A site built largely from helices, with small nonpolar side chains lying among acidic and basic ones, poses a mixed chemical problem: a binder must cover the hydrophobic surface while compensating any charges it shields from water. The site considered here belongs to a DUF2267 domain-containing protein from Streptomyces, and the binder is a nanobody (VHH).

Target sequence: MTYGTFLSEVRDRGNYPDRGEAVRVSEAVMTLLGARLQPASARHLASQLPERMAGTVTHDGRGATTWSEGEFVERVRQATGAENTGVARRHAEAVCQTICDQVSGGERNKLLSQLPSGYAPLFGHPELH

Starting nanobody: EVQLVESGGGVVQPGGSLRLSCAASGFYFGVSNMSWVRQAPGKGPEWVSSINWLNGKTLYADSVKGRFTISRDNSKNTLYLQMNSLRPEDTALYYCARDKSSFEEDDLYYSSQGTLVTVSS

Here is the predicted structure of the unmutated complex.
């Protein structure tokens, strides 16, 4: 999937009025997701995304943060200035579900297995057993 | 639209101090790594300092280490550079820059403006 197609899908899922908002939301959510992942996992994810987005997901080799799904969504709210956590959750969902459309089923499964089960609905999946 | 507006430059004598500010808009500042870059007359751009968005870790070019301090205030979307013990070789146009949290092709994005710092006796 190309960079432009990725952003069009984010815009559609989030019902954003323009590409600029889809870009800003994608940058924020991907930056926060990258920080939640172990560096090696973030690099693996980045390798399956459009080239322009790879640098946003990767980070400088620090250990992952330990955010719960609720803490992650709150950080999305703070980063984007969303009115409430419901809006922030929709931002996160728009981006995370677009990522799931891009990556292999194997990468998706690896990603979800590294996150607390509460994250699975953000990616459009039921919680893991 | 990304905008970065620098201020606080001026003329000072050697040994003096200045504090630069950079007002940011058009992107989510609180999740962006930020840098200061300078360009002396007749020279190419030189990286000065960076600050990490997640843990606040700072890095400095050897030429400014111990004299300059980078900081940020996320509530004001503002980046700062405190410059102490200024020398004539610090004379340059100073730009703030957004690092790799951008989808753009370059690792750094900065405005065409900058703020001029002149250190002369």
């Amino acid at each position: 999937m190309t960079y432009g197609t990725f952003l069009s899908e984010v815009r559609d899922r989030g019902n954003y009025p323009d590409r600029g908002e889809a870009v800003r939301v994608s940058e924020a959510v991907m930056t926060l997701l990258g920080a939640r992942l172990q560096p090696a996992s973030a690099r693996h994810l980045a390798s399956q995304l459009p080239e322009r987005m790879a640098g946003t997901v990767t980070h400088d080799g620090r250990g992952a943060t330990t955010w719960s799904e609720g803490e992650f969504v709150e950080r999305v709210r703070q980063a984007t200035g969303a009115e409430n956590t419901g809006v922030a959750r929709r931002h996160a969902e728009a981006v995370c579900q677009t990522i799931c459309d891009q990556v292999s089923g194997g990468e998706r499964n690896k990603l979800l297995s590294q996150l607390p089960s509460g994250y699975a609905p953000l990616f459009g999946h039921p919680e893991l057993h | 639209e990304v905008q970065l507006v620098e201020s606080g430059g001026g003329v000072v004598q050697p040994g003096g101090s200045l504090r630069l500010s950079c007002a940011a808009s058009g992107f989510y500042f609180g999740v962006s790594n930020m840098s200061w870059v300078r360009q002396a007359p007749g020279k190419g751009p030189e990286w000065v300092s960076s600050i990490n968005w997640l843990n606040g870790k700072t890095l400095y070019a050897d030429s400014v280490k111990g004299r300059f301090t980078i900081s940020r205030d996320n509530s004001k979307n503002t980046l700062y550079l405190q410059m102490n013990s200024l020398r004539p070789e610090d004379t340059a146009l100073y730009y703030c820059a957004r690092d790799k949290s951008s989808f753009e092709e370059d690792d750094l994005y900065y405005s065409s403006q900058g703020t001029l710092v002149t250190v002369s006796s």

Residues are numbered sequentially along each chain, without an antibody numbering scheme. All structures and outcomes are computed, and none has been confirmed by experiment.

In the starting design, which serves as the current lead, nanobody residues Y28 and V31 of CDR1, W53 and L54 of CDR2, and F103 of CDR3 rest against the target. The nanobody's R98 pairs with target E27, while its K57 lies near the like charge of target R62.

The first mutant, Y28->R, is predicted to be very harmful. The tyrosine lies across target R24, A28, A79 and T80, whereas the arginine mutant cannot be placed reliably. Bringing a positive charge onto a partly nonpolar patch beside R24 is a plausible cause.

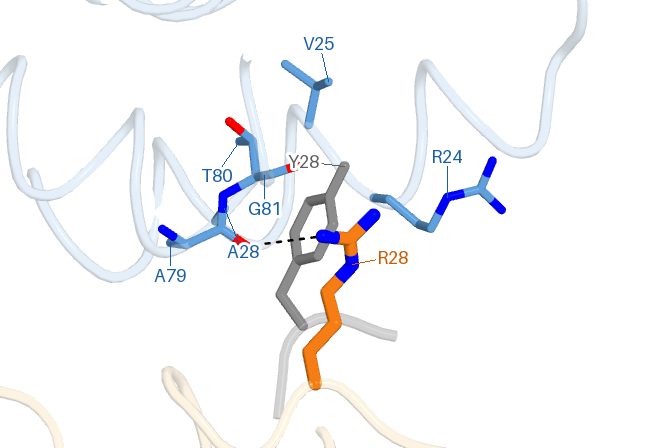
Y28->R, with the old side chain in gray, the new one in orange, and target residues including R24, A28, A79 and T80 in blue. Dashes in these pictures mark polar contacts in a single prediction; a bond that most other predictions lack is treated as absent in the text.

In CDR3, F103->I is predicted to be harmful. Phenylalanine nestles among target Y3, V23, S26, E27, M30, M53 and T56, and with isoleucine no convincing complex emerges. Hydrophobicity alone seems insufficient, since a smaller, branched side chain probably cannot fill the space of a flat ring.

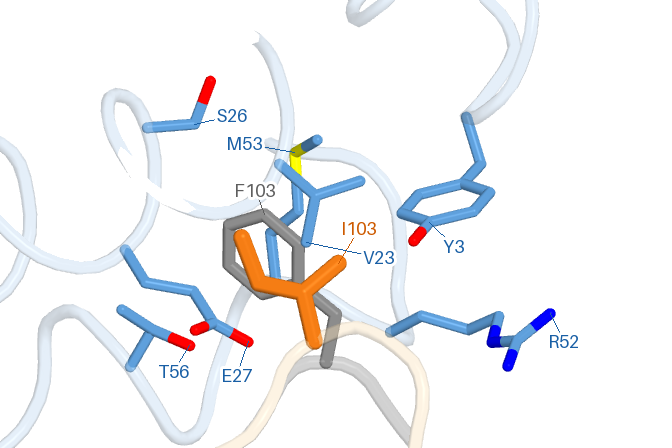
F103->I among target Y3, V23, S26, E27, M53 and T56.

The neighbouring edit S102->P is also predicted to be harmful. Serine only grazes target R52, T56 and E27, yet proline leaves the binding mode uncertain. The cost may lie in the loop, where proline restricts the backbone and removes an amide hydrogen.

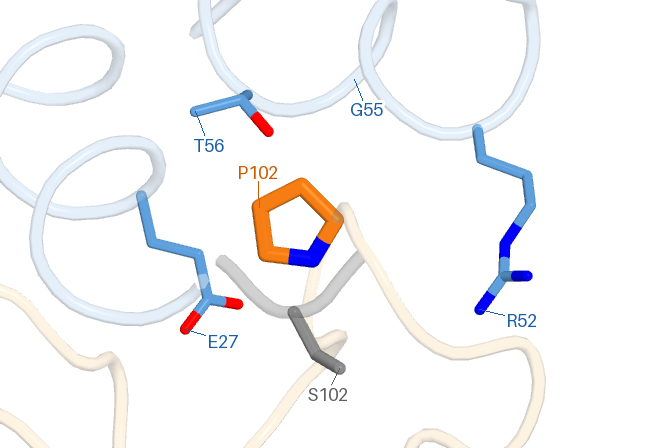
S102->P near target E27, R52, G55 and T56.

For Y28->T the prediction is harmful, though less so than for arginine. The ring's contacts with target R24, A28, A79 and T80 give way to an ill-defined complex. A short, polar side chain branched at its beta carbon may suit neither this patch nor the loop's shape.

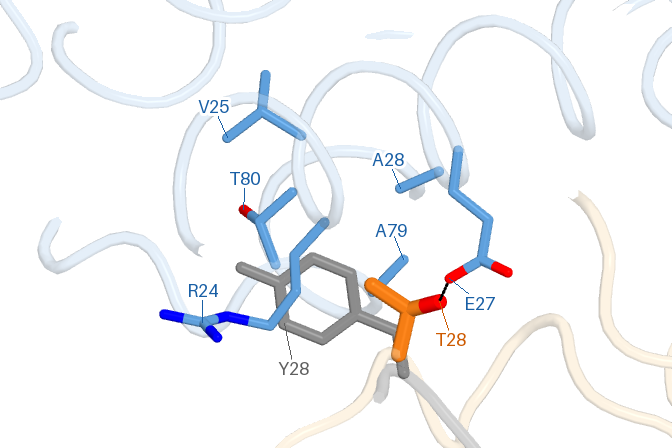
Y28->T against target R24, A28, A79 and T80.

Together, F27->Y and R98->Y are predicted to be very harmful. F27 in CDR1 only brushes target R24, while R98, at the base of CDR3, forms the salt bridge to target E27. The mutant has no dependable placement. Loss of that bridge is the likelier cause, but the edits are not separated.

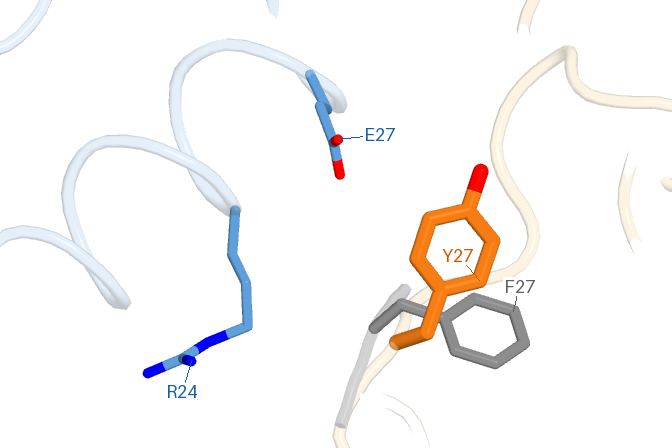
F27->Y near target R24 and E27, with the mutant laid onto the earlier design's pose.

In CDR2, N55->D is predicted to be helpful, and this mutant becomes the current lead. Both asparagine and aspartate make only slight contact with target R62, although a negative charge could attract the arginine from a distance. Elsewhere, nanobody S101 gains a backbone hydrogen bond to target T56. The contacts do not settle what drives the gain.

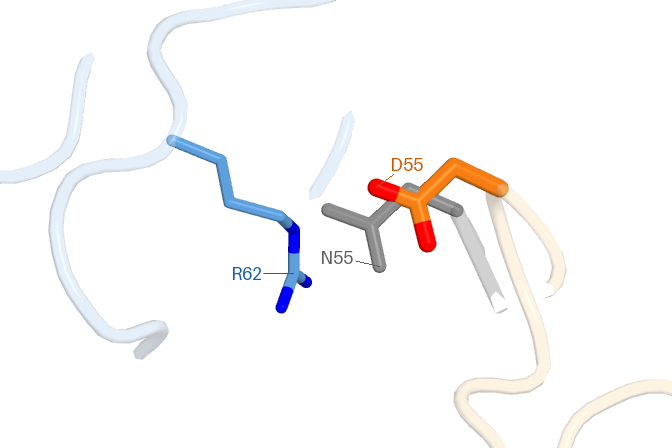
N55->D beside target R62.

With D55 carried forward, R98->W is predicted to be very harmful. The salt bridge to target E27 is lost, and the nanobody finds no well-defined position. This single edit suggests that a bulky aromatic group cannot replace arginine's charge and flexible reach.

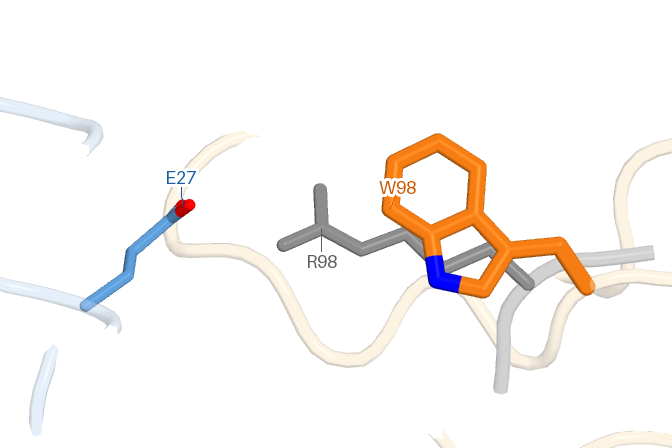
R98->W beside target E27.

The CDR3 edit E104->D is predicted to be harmless, leaving the current lead in place. Glutamate has only a glancing contact with target R52, and the shorter aspartate makes no lasting contact. With the charge preserved, there is apparently little to lose.

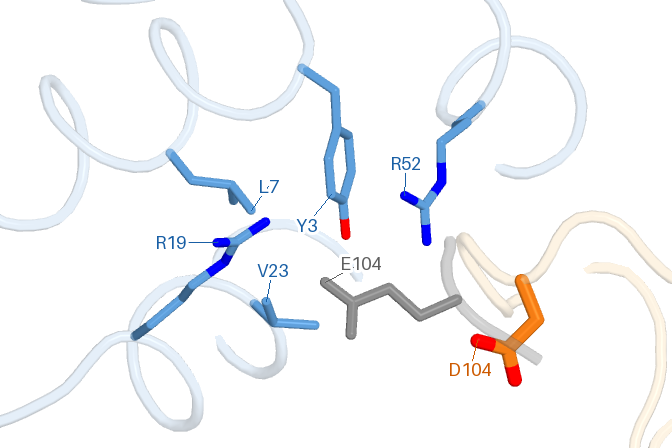
E104->D with target Y3, R19, V23 and R52.

For Y28->I, a harmful effect is predicted. Isoleucine still meets target R24, A28 and A79, but lacks the contact with T80 and the hydrogen bond to target E21 that tyrosine makes in the current lead. Nanobody V31 also loses its contact with target A28, which suggests that the branched side chain alters how CDR1 sits.

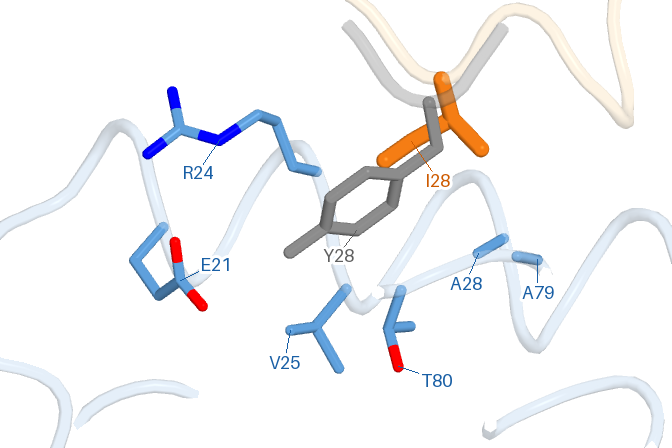
Y28->I with target E21, R24, A28, A79 and T80.

Combining W53->E with R98->N is predicted to be very harmful. In the current lead, the tryptophan covers target T31, L32 and A35 and the arginine pairs with target E27, but the mutant yields no trustworthy complex. Glutamate would put a charge on a largely nonpolar helix face, and asparagine cannot form a salt bridge. Either edit, or both, could be responsible.

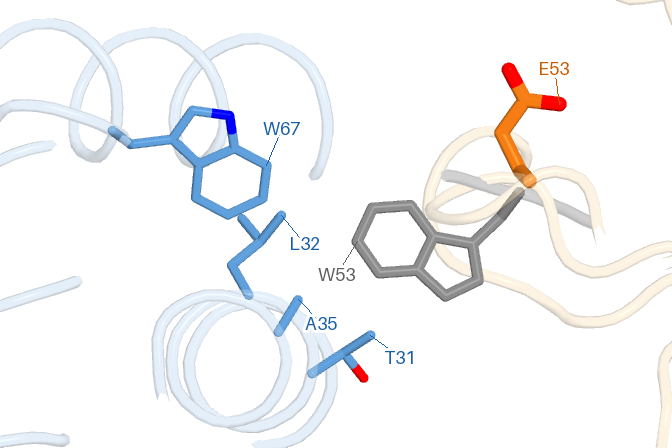
W53->E against target T31, L32, A35 and W67.

Back in CDR1, Y28->F is predicted to be harmless and is not carried forward. Phenylalanine keeps the packing against target R24, A28, A79 and T80 without the hydrogen bond to E21, so the hydroxyl appears dispensable. Nanobody E104 gains contact with target V23, while nanobody S101 loses its backbone hydrogen bond to target T56.

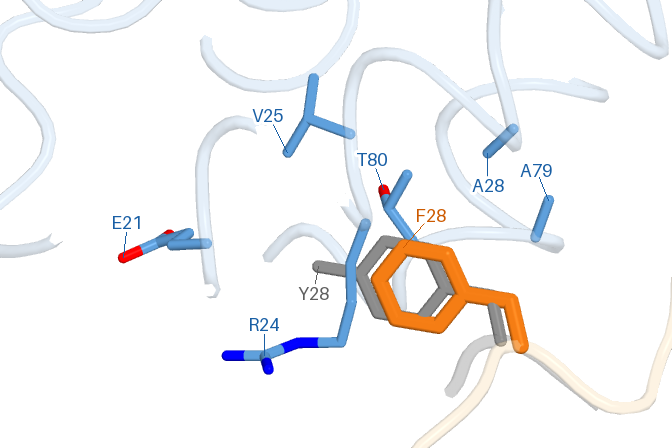
Y28->F with target E21, R24, A28, A79 and T80.

The CDR1 edit G26->D is predicted to be neutral, and the current lead stands. Glycine and aspartate alike only skim target R24. An acid near an arginine seems to bring little by itself at this edge of the interface, where it probably stays surrounded by water.

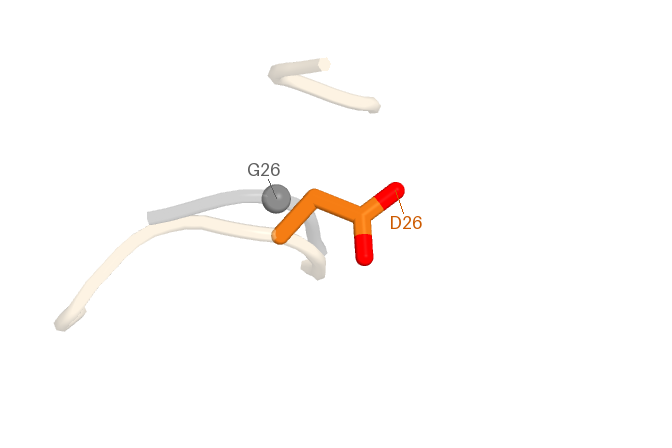
G26->D, with no target residue close enough to be drawn.

The pair G30->Y and K57->D is predicted to be helpful, and both edits join D55 in the current lead. Glycine has no persistent contact, whereas tyrosine reaches target R75, Q78 and A79 and forms a hydrogen bond to Q78. In CDR2, a lysine that makes no stable contact gives way to an aspartate in light contact with target R62. The added packing and the more complementary charge may both contribute, although this mutant cannot tell them apart.

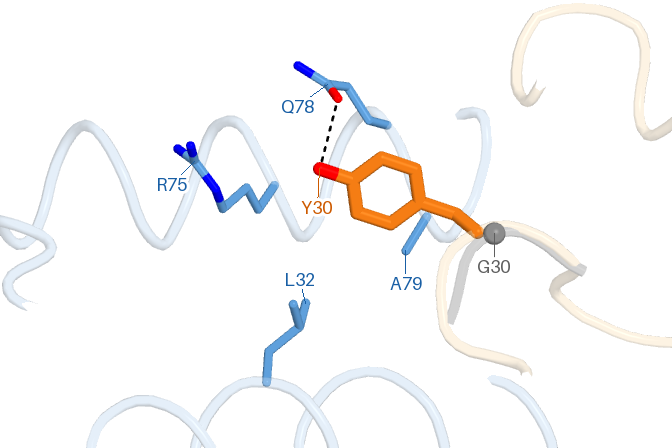
G30->Y beside target L32, R75, Q78 and A79.

Making Y28->F together with the reversal Y30->G is predicted to be harmful, so the current lead keeps both tyrosines. Phenylalanine still covers target R24, A28, A79 and T80 but misses V25, which Y28 now touches. Glycine gives up the contacts with target R75, Q78 and A79. Because Y28->F alone is neutral in the earlier background, the loss of Y30 is the more probable cause.

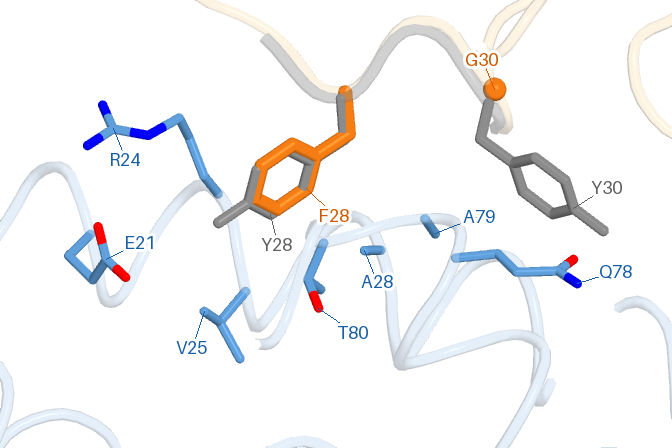
Y28->F and Y30->G with target R24, V25, A28, Q78, A79 and T80.

The edit Y28->P is predicted to be helpful, and this mutant becomes the current lead. Proline rests on target R24 and A28, giving up V25, A79 and T80. In CDR2, L54 and D55 now press against target R62, and D57 forms a salt bridge to it. Meanwhile, nanobody Y30 loses its hydrogen bond to target Q78, V31 its contact with target A28, and F103 its backbone hydrogen bond to target E27. Since proline itself touches less of the target, it may act by shaping CDR1 so that the nanobody settles closer to R62.

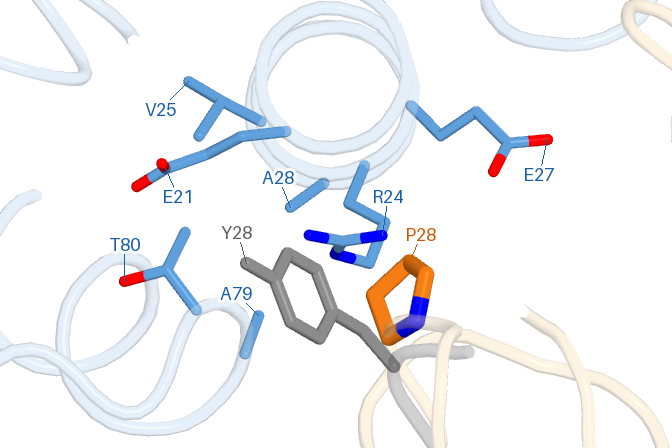
Y28->P with target R24, V25, A28, A79 and T80.

The best design overall carries Y28->P, G30->Y, N55->D and K57->D. It is predicted to be far better than the start, and its interface is modelled with moderate confidence.

Final nanobody: EVQLVESGGGVVQPGGSLRLSCAASGFPFYVSNMSWVRQAPGKGPEWVSSINWLDGDTLYADSVKGRFTISRDNSKNTLYLQMNSLRPEDTALYYCARDKSSFEEDDLYYSSQGTLVTVSS

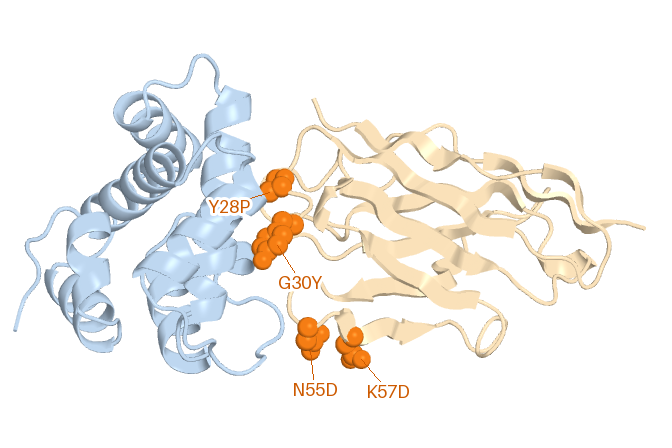
The whole final complex, with the target in pale blue, the nanobody in pale orange, and the side chains that differ from the start as orange spheres.

Against this target, the predictions favor a binder that combines aromatic packing with matched charges. The core appears to be nanobody F103, whose ring sits among target Y3, V23, M30 and M53, and nanobody R98, which pairs with target E27. Nanobody V31 and W53 supply nonpolar cover for target T31 and L32, though neither is varied alone. Around this core, the favored design has tyrosine at position 30 against target R75, Q78 and A79, and aspartates at 55 and 57 that both end up in salt bridges with target R62. Position 28 does best with proline and also accepts tyrosine or phenylalanine, while aspartate at 26 or 104 makes little difference. The predictions disfavor arginine or a beta-branched residue at 28, proline at 102 and isoleucine at 103, and they strongly disfavor every mutant tried that gives up the arginine at 98.